The target is a bacterial HEPN domain-containing protein, pEK499-p136. Its binding site is a mostly helical surface where aromatic side chains lie beside acidic ones.

Target sequence: MGATVGEINRNDYTTELGEFLLVFNATENLLNDIVSHLLERLHKKDRYPEDMFDRRLWILELICEAFKPMHAPDFEKLRELNRTRNELAHGHMRTNPNTGEVDIVKAKDCSWGKGRKITPDRIRIASSLAKACYKDLDAMTPYIWFAHTPPKVVW

The starting design is a 68-residue minibinder: LKFETNEELYNQALKEGVLPDLWRREDGRWVLRVSNDGKSETFVSDDPDELVEKGLEKMVEIMERKRQ

In silico complex, binder last:
């Protein structure tokens, strides 16, 4: 007896979600390293190095607005990435008892059909966004690591 | 030597004592100095992006040379 359609979809979903979370974690770690490095250059202690992704991103955006680096990341893409991660990691996954379909809903969305349908293809797209965000952050790092303390040097 | 990311390259370069330093002179031109083992090479350009690319290439070159 071969795997059912629901079983195949669940395995592919799990594999793609795992890949996404690994890539997202790498992107988050890089963001944290960049923020910590810049704060040290500004003579500020990094009090919350493991704070939420959106808080760390906001700090980086403020620093970039103040010092106008030549290569800043795409903050809107990074925010989109964080929203996607929150949807995938914190949403309530459920299986429709009548159809066998799987969706992800926020806890307050009790009605069937209100949840966003998350497919393995949707997750693969999210992983591509995470990889692009990582590359974007990585591209700015030589200007940080090569340059003098930001207040004295325009990146 | 191949690096997947600039972060990997920089961390390995630091470990081997290969150090870049980039700044802007008062005349507006950019300077990159890459040093290792008390020796350094200096590059000047109006375009700092050219110096960053040169710096990444030079750091790899120095690290490869050390392995010969």
């Amino acid at each position: 007896m071969g795997a059912t359609v629901g079983e195949i979809n669940r395995n592919d979903y799990t594999t793609e979600l795992g890949e996404f979370l690994l890539v997202f974690n790498a992107t988050e770690n890089l963001l944290n390293d960049i923020v910590s490095h810049l704060l040290e250059r500004l003579h500020k202690k990094d009090r919350y190095p493991e704070d939420m992704f959106d808080r760390r991103l906001w700090i980086l955006e403020l620093i970039c607005e103040a010092f106008k680096p030549m290569h800043a990341p795409d903050f809107e893409k990074l925010r989109e990435l964080n929203r996607t991660r929150n949807e995938l990691a914190h949403g309530h996954m459920r299986t429709n008892p009548n159809t066998g379909e799987v969706d992800i809903v926020k806890a307050k969305d009790c009605s069937w059909g209100k949840g966003r349908k998350i497919t393995p293809d949707r997750i693969r797209i999210a992983s591509s966004l995470a990889k692009a965000c990582y590359k974007d952050l990585d591209a700015m790092t030589p200007y940080i690591w090569f340059a003098h303390t930001p207040p004295k040097v325009v990146w | 030597l191949k690096f997947e990311t600039n972060e990997e390259l920089y961390n390995q370069a630091l470990k081997e004592g290969v150090l870049p330093d980039l700044w802007r002179r008062e005349d507006g031109r950019w300077v990159l100095r890459v040093s290792n083992d008390g020796k350094s090479e200096t590059f000047v350009s109006d375009d700092p992006d050219e110096l960053v690319e040169k710096g990444l290439e030079k750091m790899v070159e120095i690290m490869e040379r050390k392995r010969q």

At the start, the binder's Pro20, Leu22, Leu32, Val52, Leu56 and Met59 gather around target Phe146, while its first helix meets target Asp138, Pro142 and Trp145. All structures and outcomes here reflect a prediction model's view of the interface, not laboratory measurements. Every mutation is in the binder, and each variant is compared with the parent sequence, the best design so far.

What happens with tyrosine in place of Glu7, glycine in place of Asp21 and glutamate in place of Trp23?

Result: The variant ranks higher and becomes the parent sequence. In the first helix, Glu7 holds a negative charge near target Asp33, whereas tyrosine rests against that aspartate and keeps the contact with target Trp145. Relief of repulsion is a plausible reason, although the two first-strand mutations, at the fringe of the interface, may contribute.

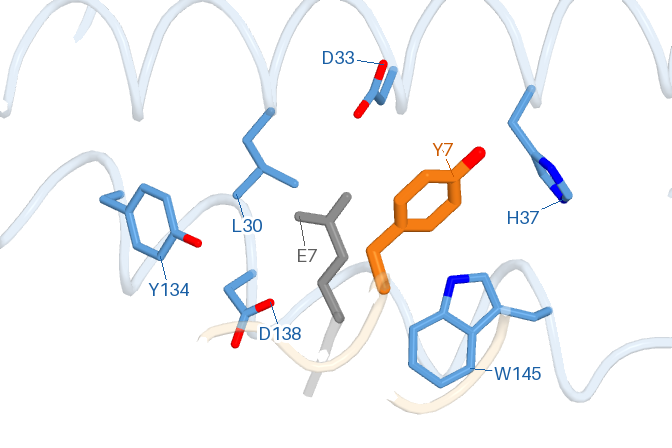
Tyrosine (new, orange) in place of Glu7 (old, gray), with target residues including Asp33 and Trp145 in blue. Dashes in these pictures mark polar contacts in a single prediction; the text follows the consensus of the predictions, so the two can differ.

How does the binder fare with tyrosine in place of Leu22 and isoleucine in place of Glu23?

Result: It ranks lower. Leu22 meets target Phe146 through both packing and a backbone hydrogen bond. Tyrosine may be too bulky there, but no reliable pose is available to show it.

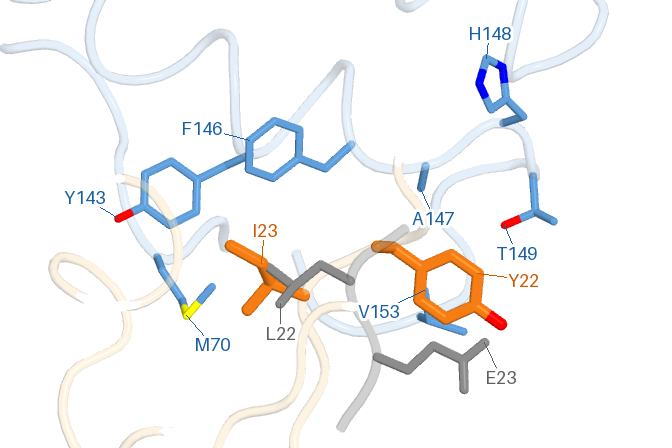
Tyrosine at 22 and isoleucine at 23, with target Phe146, Ala147 and His148.

What follows from glutamate in place of Tyr7, arginine in place of Glu23 and lysine in place of Leu56?

Result: A predicted loss, with the binder's placement uncertain. Glutamate could restore the repulsion with target Asp33, while lysine brings charge to a second-helix position that covers the target's nonpolar Pro142 and Phe146.

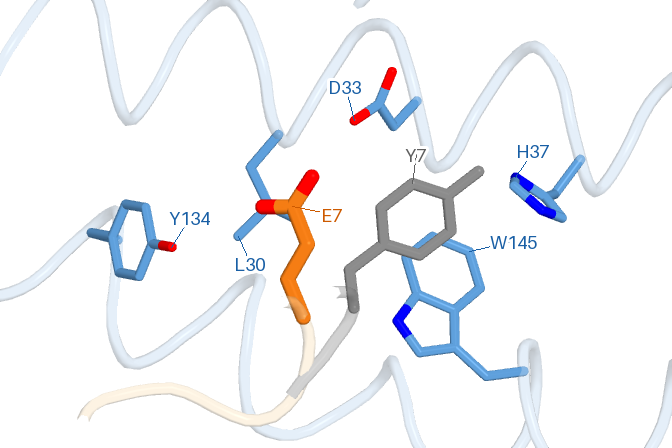
Glutamate in place of Tyr7, with target Leu30, Asp33 and Trp145.

What is the effect of aspartate in place of Leu32 and phenylalanine in place of Leu51?

Result: The variant is predicted to bind far worse and has no dependable pose. Leu32, on the second strand, lies against target Phe146, which Leu51 only grazes. Burying a carboxylate is generally costly, making aspartate the likelier cause, though neither mutation is tested alone.

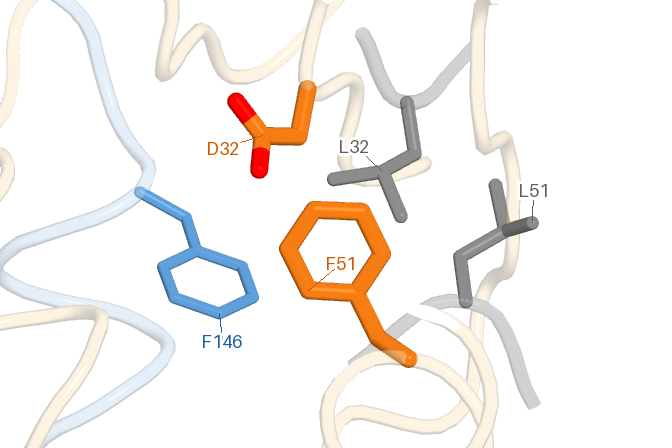
Aspartate at 32 and phenylalanine at 51, laid onto the parent's pose beside target Phe146.

How do glutamine in place of Tyr7, phenylalanine in place of Leu22 and tryptophan in place of Asp49 perform?

Result: Together they rank far lower. Three contact positions change at once, including Asp49, which hydrogen-bonds to target Tyr143. Without a trustworthy structure, their effects cannot be separated.

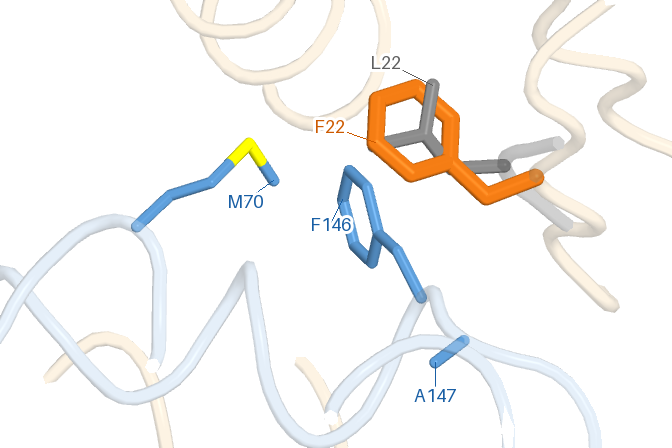
Phenylalanine in place of Leu22, overlaid on the parent's pose with target Met70, Phe146 and Ala147.

What comes of proline in place of Thr5 and tyrosine in place of Leu56?

Result: A large predicted loss, with no settled binding arrangement. Proline may constrain the loop that touches target Tyr134, and tyrosine may crowd target Pro142 and Phe146 where leucine fits.

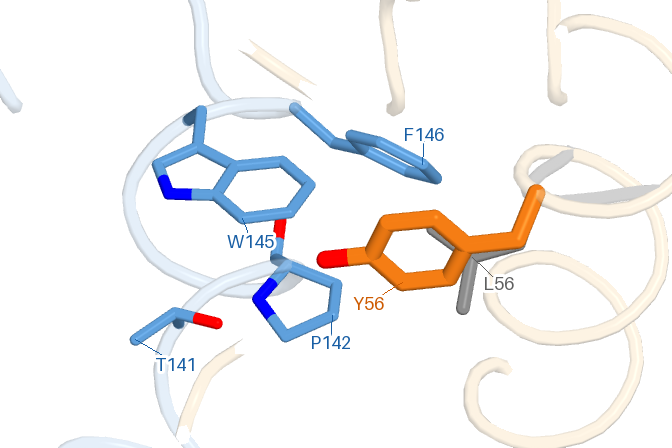
Tyrosine in place of Leu56, laid onto the parent's pose near target Pro142 and Phe146.

Where does a variant with asparagine in place of Gly21 and phenylalanine in place of Leu51 rank?

Result: Lower than the parent sequence. Both original residues only brush the target, and the new pose is uncertain, so the contacts do not explain the drop.

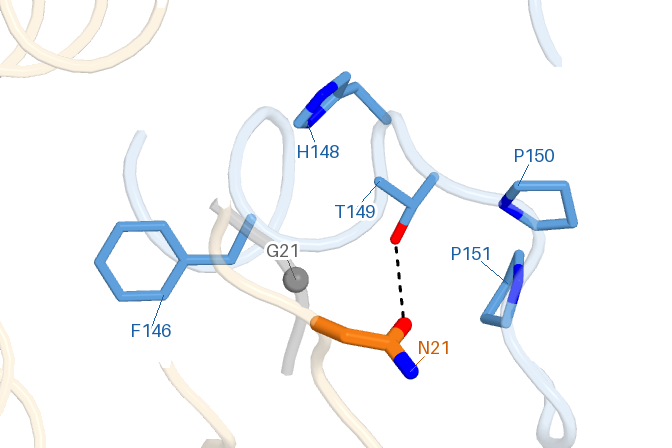
Asparagine in place of Gly21, with target Phe146 and His148.

What changes with methionine in place of Leu22 and valine in place of Glu23?

Result: The ranking is essentially level, and the parent sequence stays. Methionine, flexible and nonpolar, preserves both the packing and the backbone hydrogen bond with target Phe146. Valine gives up only a marginal contact with target His148.

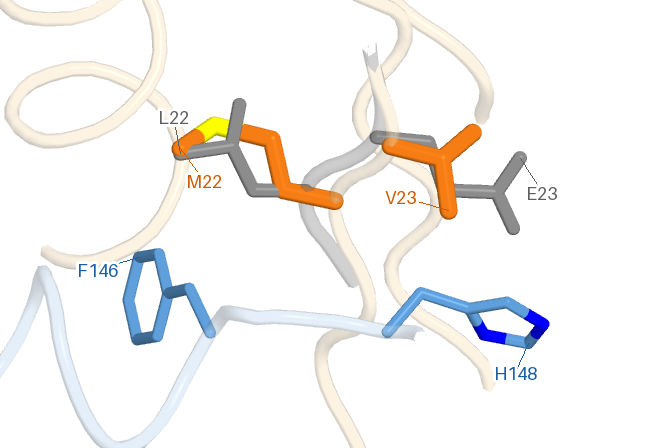
Methionine at 22 and valine at 23, with target Phe146 and His148.

How does the design respond to leucine in place of Glu4, tyrosine in place of Gly21 and alanine in place of Leu32?

Result: It ranks far lower and cannot be placed reliably. Of the three original residues, only Leu32 makes substantial contact. Alanine may leave a gap beside target Phe146, though replacing glycine with a large ring could also matter.

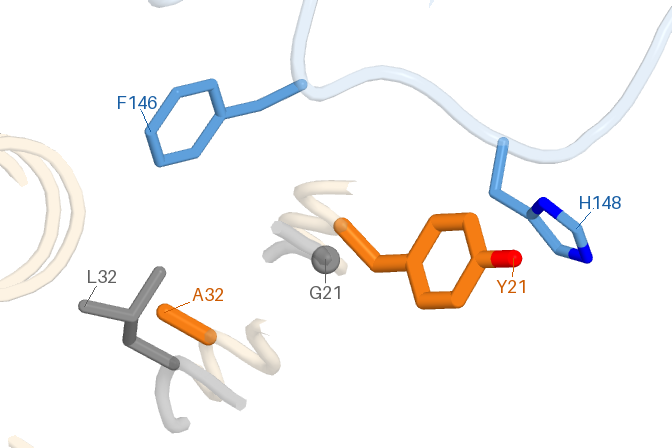
Tyrosine at 21 and alanine at 32, with target Phe146 and His148.

What happens with leucine in place of Tyr10 and glutamine in place of Pro48?

Result: A predicted gain, and both mutations carry forward. Tyr10 lies against target Trp145, whereas leucine, in a shifted pose, also reaches target Thr141, Pro142 and Phe146. Glutamine keeps proline's contact with target Met70. The broader packing of the first helix may explain the gain, but the two mutations are not separated.

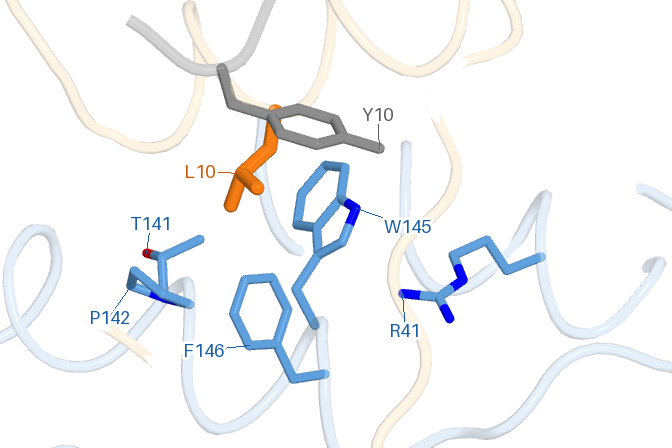
Leucine in place of Tyr10, with target Thr141, Pro142, Trp145 and Phe146.

What follows from phenylalanine in place of Tyr7, valine in place of Leu10 and phenylalanine in place of Leu19?

Result: The variant is predicted to bind far worse, and its pose is unresolved. Position 7 loses its hydroxyl near target Asp33, and valine may be too short to span the target's Thr141 to Phe146 patch. Leu19 has no lasting target contact, so its part is unclear.

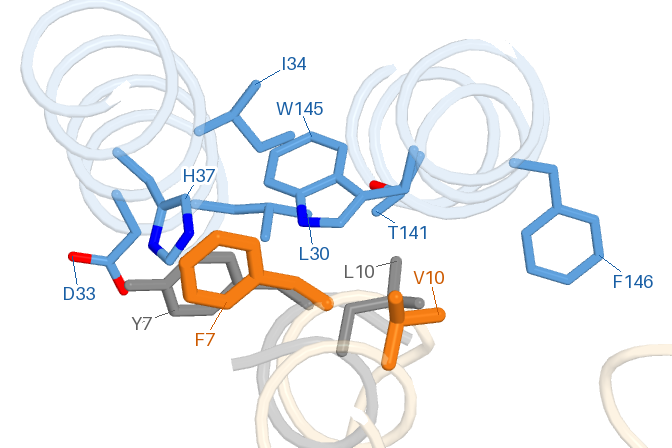
Phenylalanine at 7 and valine at 10, with target Asp33, Trp145 and Phe146.

How do tyrosine in place of Leu22 and phenylalanine in place of Leu56 compare with the parent sequence?

Result: They rank far lower, with no credible pose. Both leucines touch target Phe146, and the pocket around that ring may lack room for more aromatic bulk, in keeping with earlier variants at these positions.

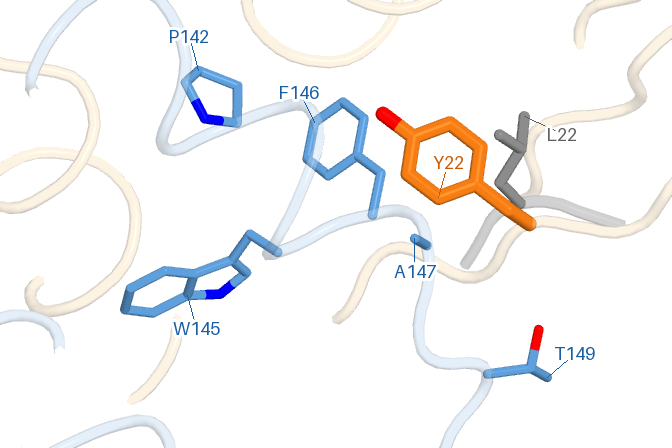
Tyrosine in place of Leu22, overlaid on the parent's pose with target Trp145 and Phe146.

What is the effect of phenylalanine in place of Thr5 and isoleucine in place of Leu19?

Result: A large predicted loss. In this parent sequence Thr5 sits against target Asp138, which may suit a small polar group better than a phenyl ring. The variant's contacts are too uncertain to confirm this.

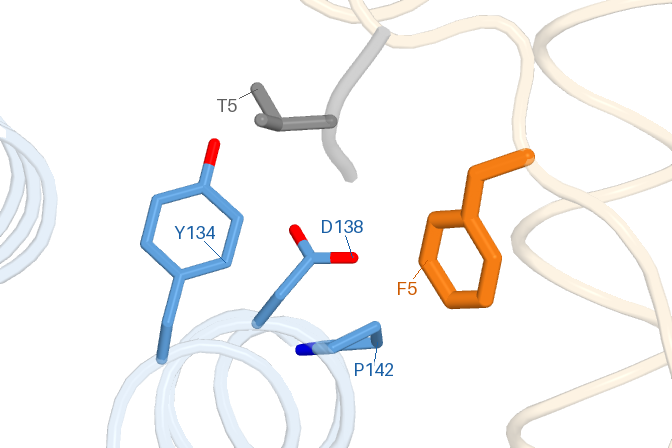
Phenylalanine in place of Thr5, laid onto the parent's pose near target Tyr134 and Asp138.

Where do tyrosine in place of Asp49 and aspartate in place of Leu56 leave the design?

Result: It ranks far lower and lacks a well-defined pose. Asp49's hydrogen bonds to target His71 and Tyr143 are probably forfeited, and a charge replaces the nonpolar cover over target Pro142 and Phe146. Either could account for the drop.

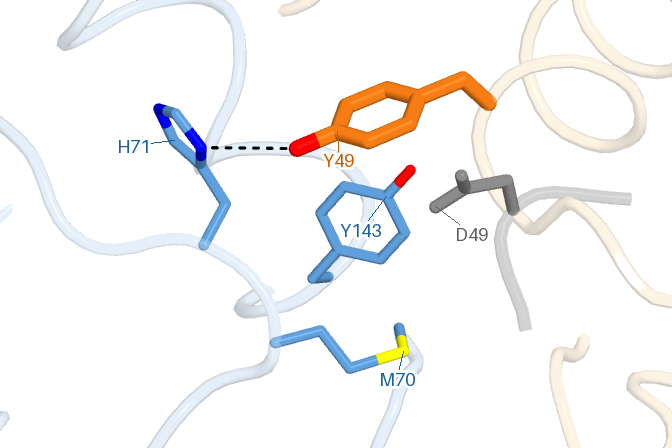
Tyrosine in place of Asp49, with target Met70, His71 and Tyr143.

What comes of isoleucine in place of Leu10 and glutamine in place of Leu19?

Result: The variant is predicted to bind far better and becomes the parent sequence. Isoleucine touches the same target residues as leucine, and glutamine only skims target His148. Elsewhere, binder Tyr7 gains a hydrogen bond to target Asp33 and another, through its backbone, to target Asp138, while binder Asn6 loses its bond to the Asp138 backbone. Binder Thr5 returns to target Tyr134. The first helix may be better seated, although neither mutation can take sole credit.

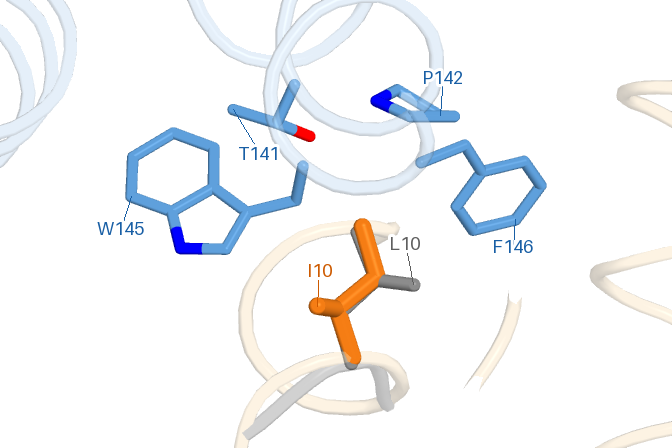
Isoleucine in place of Leu10, with the earlier binder laid onto the new pose beside target Thr141, Pro142, Trp145 and Phe146.

How does the binder fare with glutamate in place of Tyr7 and leucine in place of Ile10?

Result: It ranks far lower and adopts a different pose. Position 7 loses its hydrogen bonds and packing, and position 10 now meets target Pro142 and Tyr143. Since leucine serves in an earlier parent sequence, exchanging tyrosine for an acid near target Asp33 seems the larger problem.

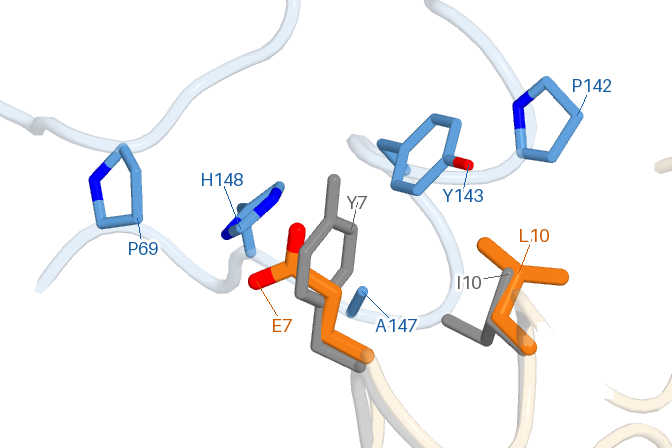
Glutamate at 7 and leucine at 10, with the earlier binder laid onto the new pose near target Pro142, Tyr143 and His148.

What changes with serine in place of Asn6 and lysine in place of Ile10?

Result: The predicted loss is large. Serine still hydrogen-bonds to target Asp138, but of isoleucine's target partners lysine keeps only Trp145. Binder Tyr7 also loses its packing against target Leu30, Thr141 and Trp145. A charged side chain probably fits this largely nonpolar patch poorly, though serine may share responsibility.

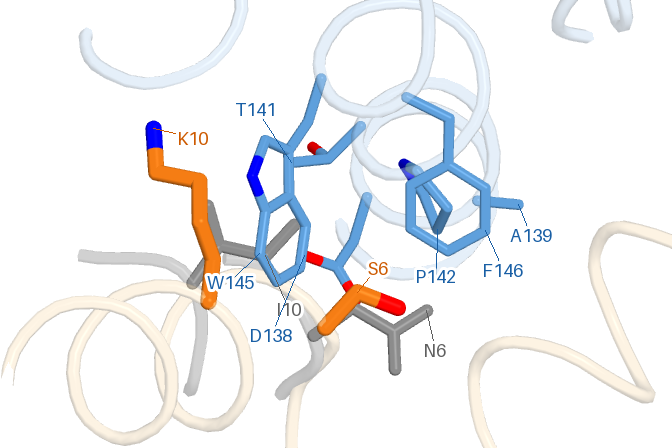
Serine at 6 and lysine at 10, with target Asp138, Pro142 and Trp145.

The best design overall is the variant that introduces Ile10 and Gln19 while inheriting Tyr7, Gly21, Glu23 and Gln48. It ranks far higher than the start, and its interface is predicted with confidence.

Final sequence: LKFETNYELINQALKEGVQPGLERREDGRWVLRVSNDGKSETFVSDDQDELVEKGLEKMVEIMERKRQ

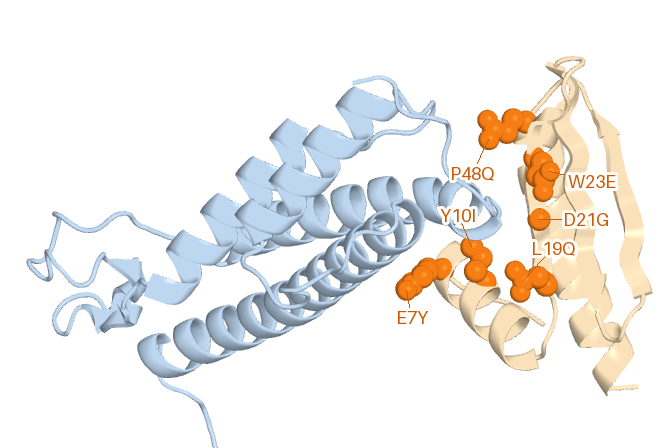
The final complex, with the target pale blue, the binder pale orange and side chains that differ from the start as orange spheres.

The predictions favor a nonpolar, nonaromatic pocket around target Phe146, built from binder Pro20, Leu22, Leu32, Val52, Leu56 and Met59, with methionine tolerated at 22 and that position's backbone hydrogen bond retained. On the binder's first helix, they favor a medium-sized branched residue such as isoleucine at 10, and tyrosine at 7 to pack against target Trp145 and hydrogen-bond to target Asp33. Polar contacts complete the interface: binder Asn6 with target Asp138, and binder Asp49 with target His71 and Tyr143.

Because the mutations come in groups, the warnings are inferences. The predictions disfavor an acid at binder position 7, charge at 10, 32 or 56, a very small side chain at 32, and aromatic rings at 22, 49, 51 or 56.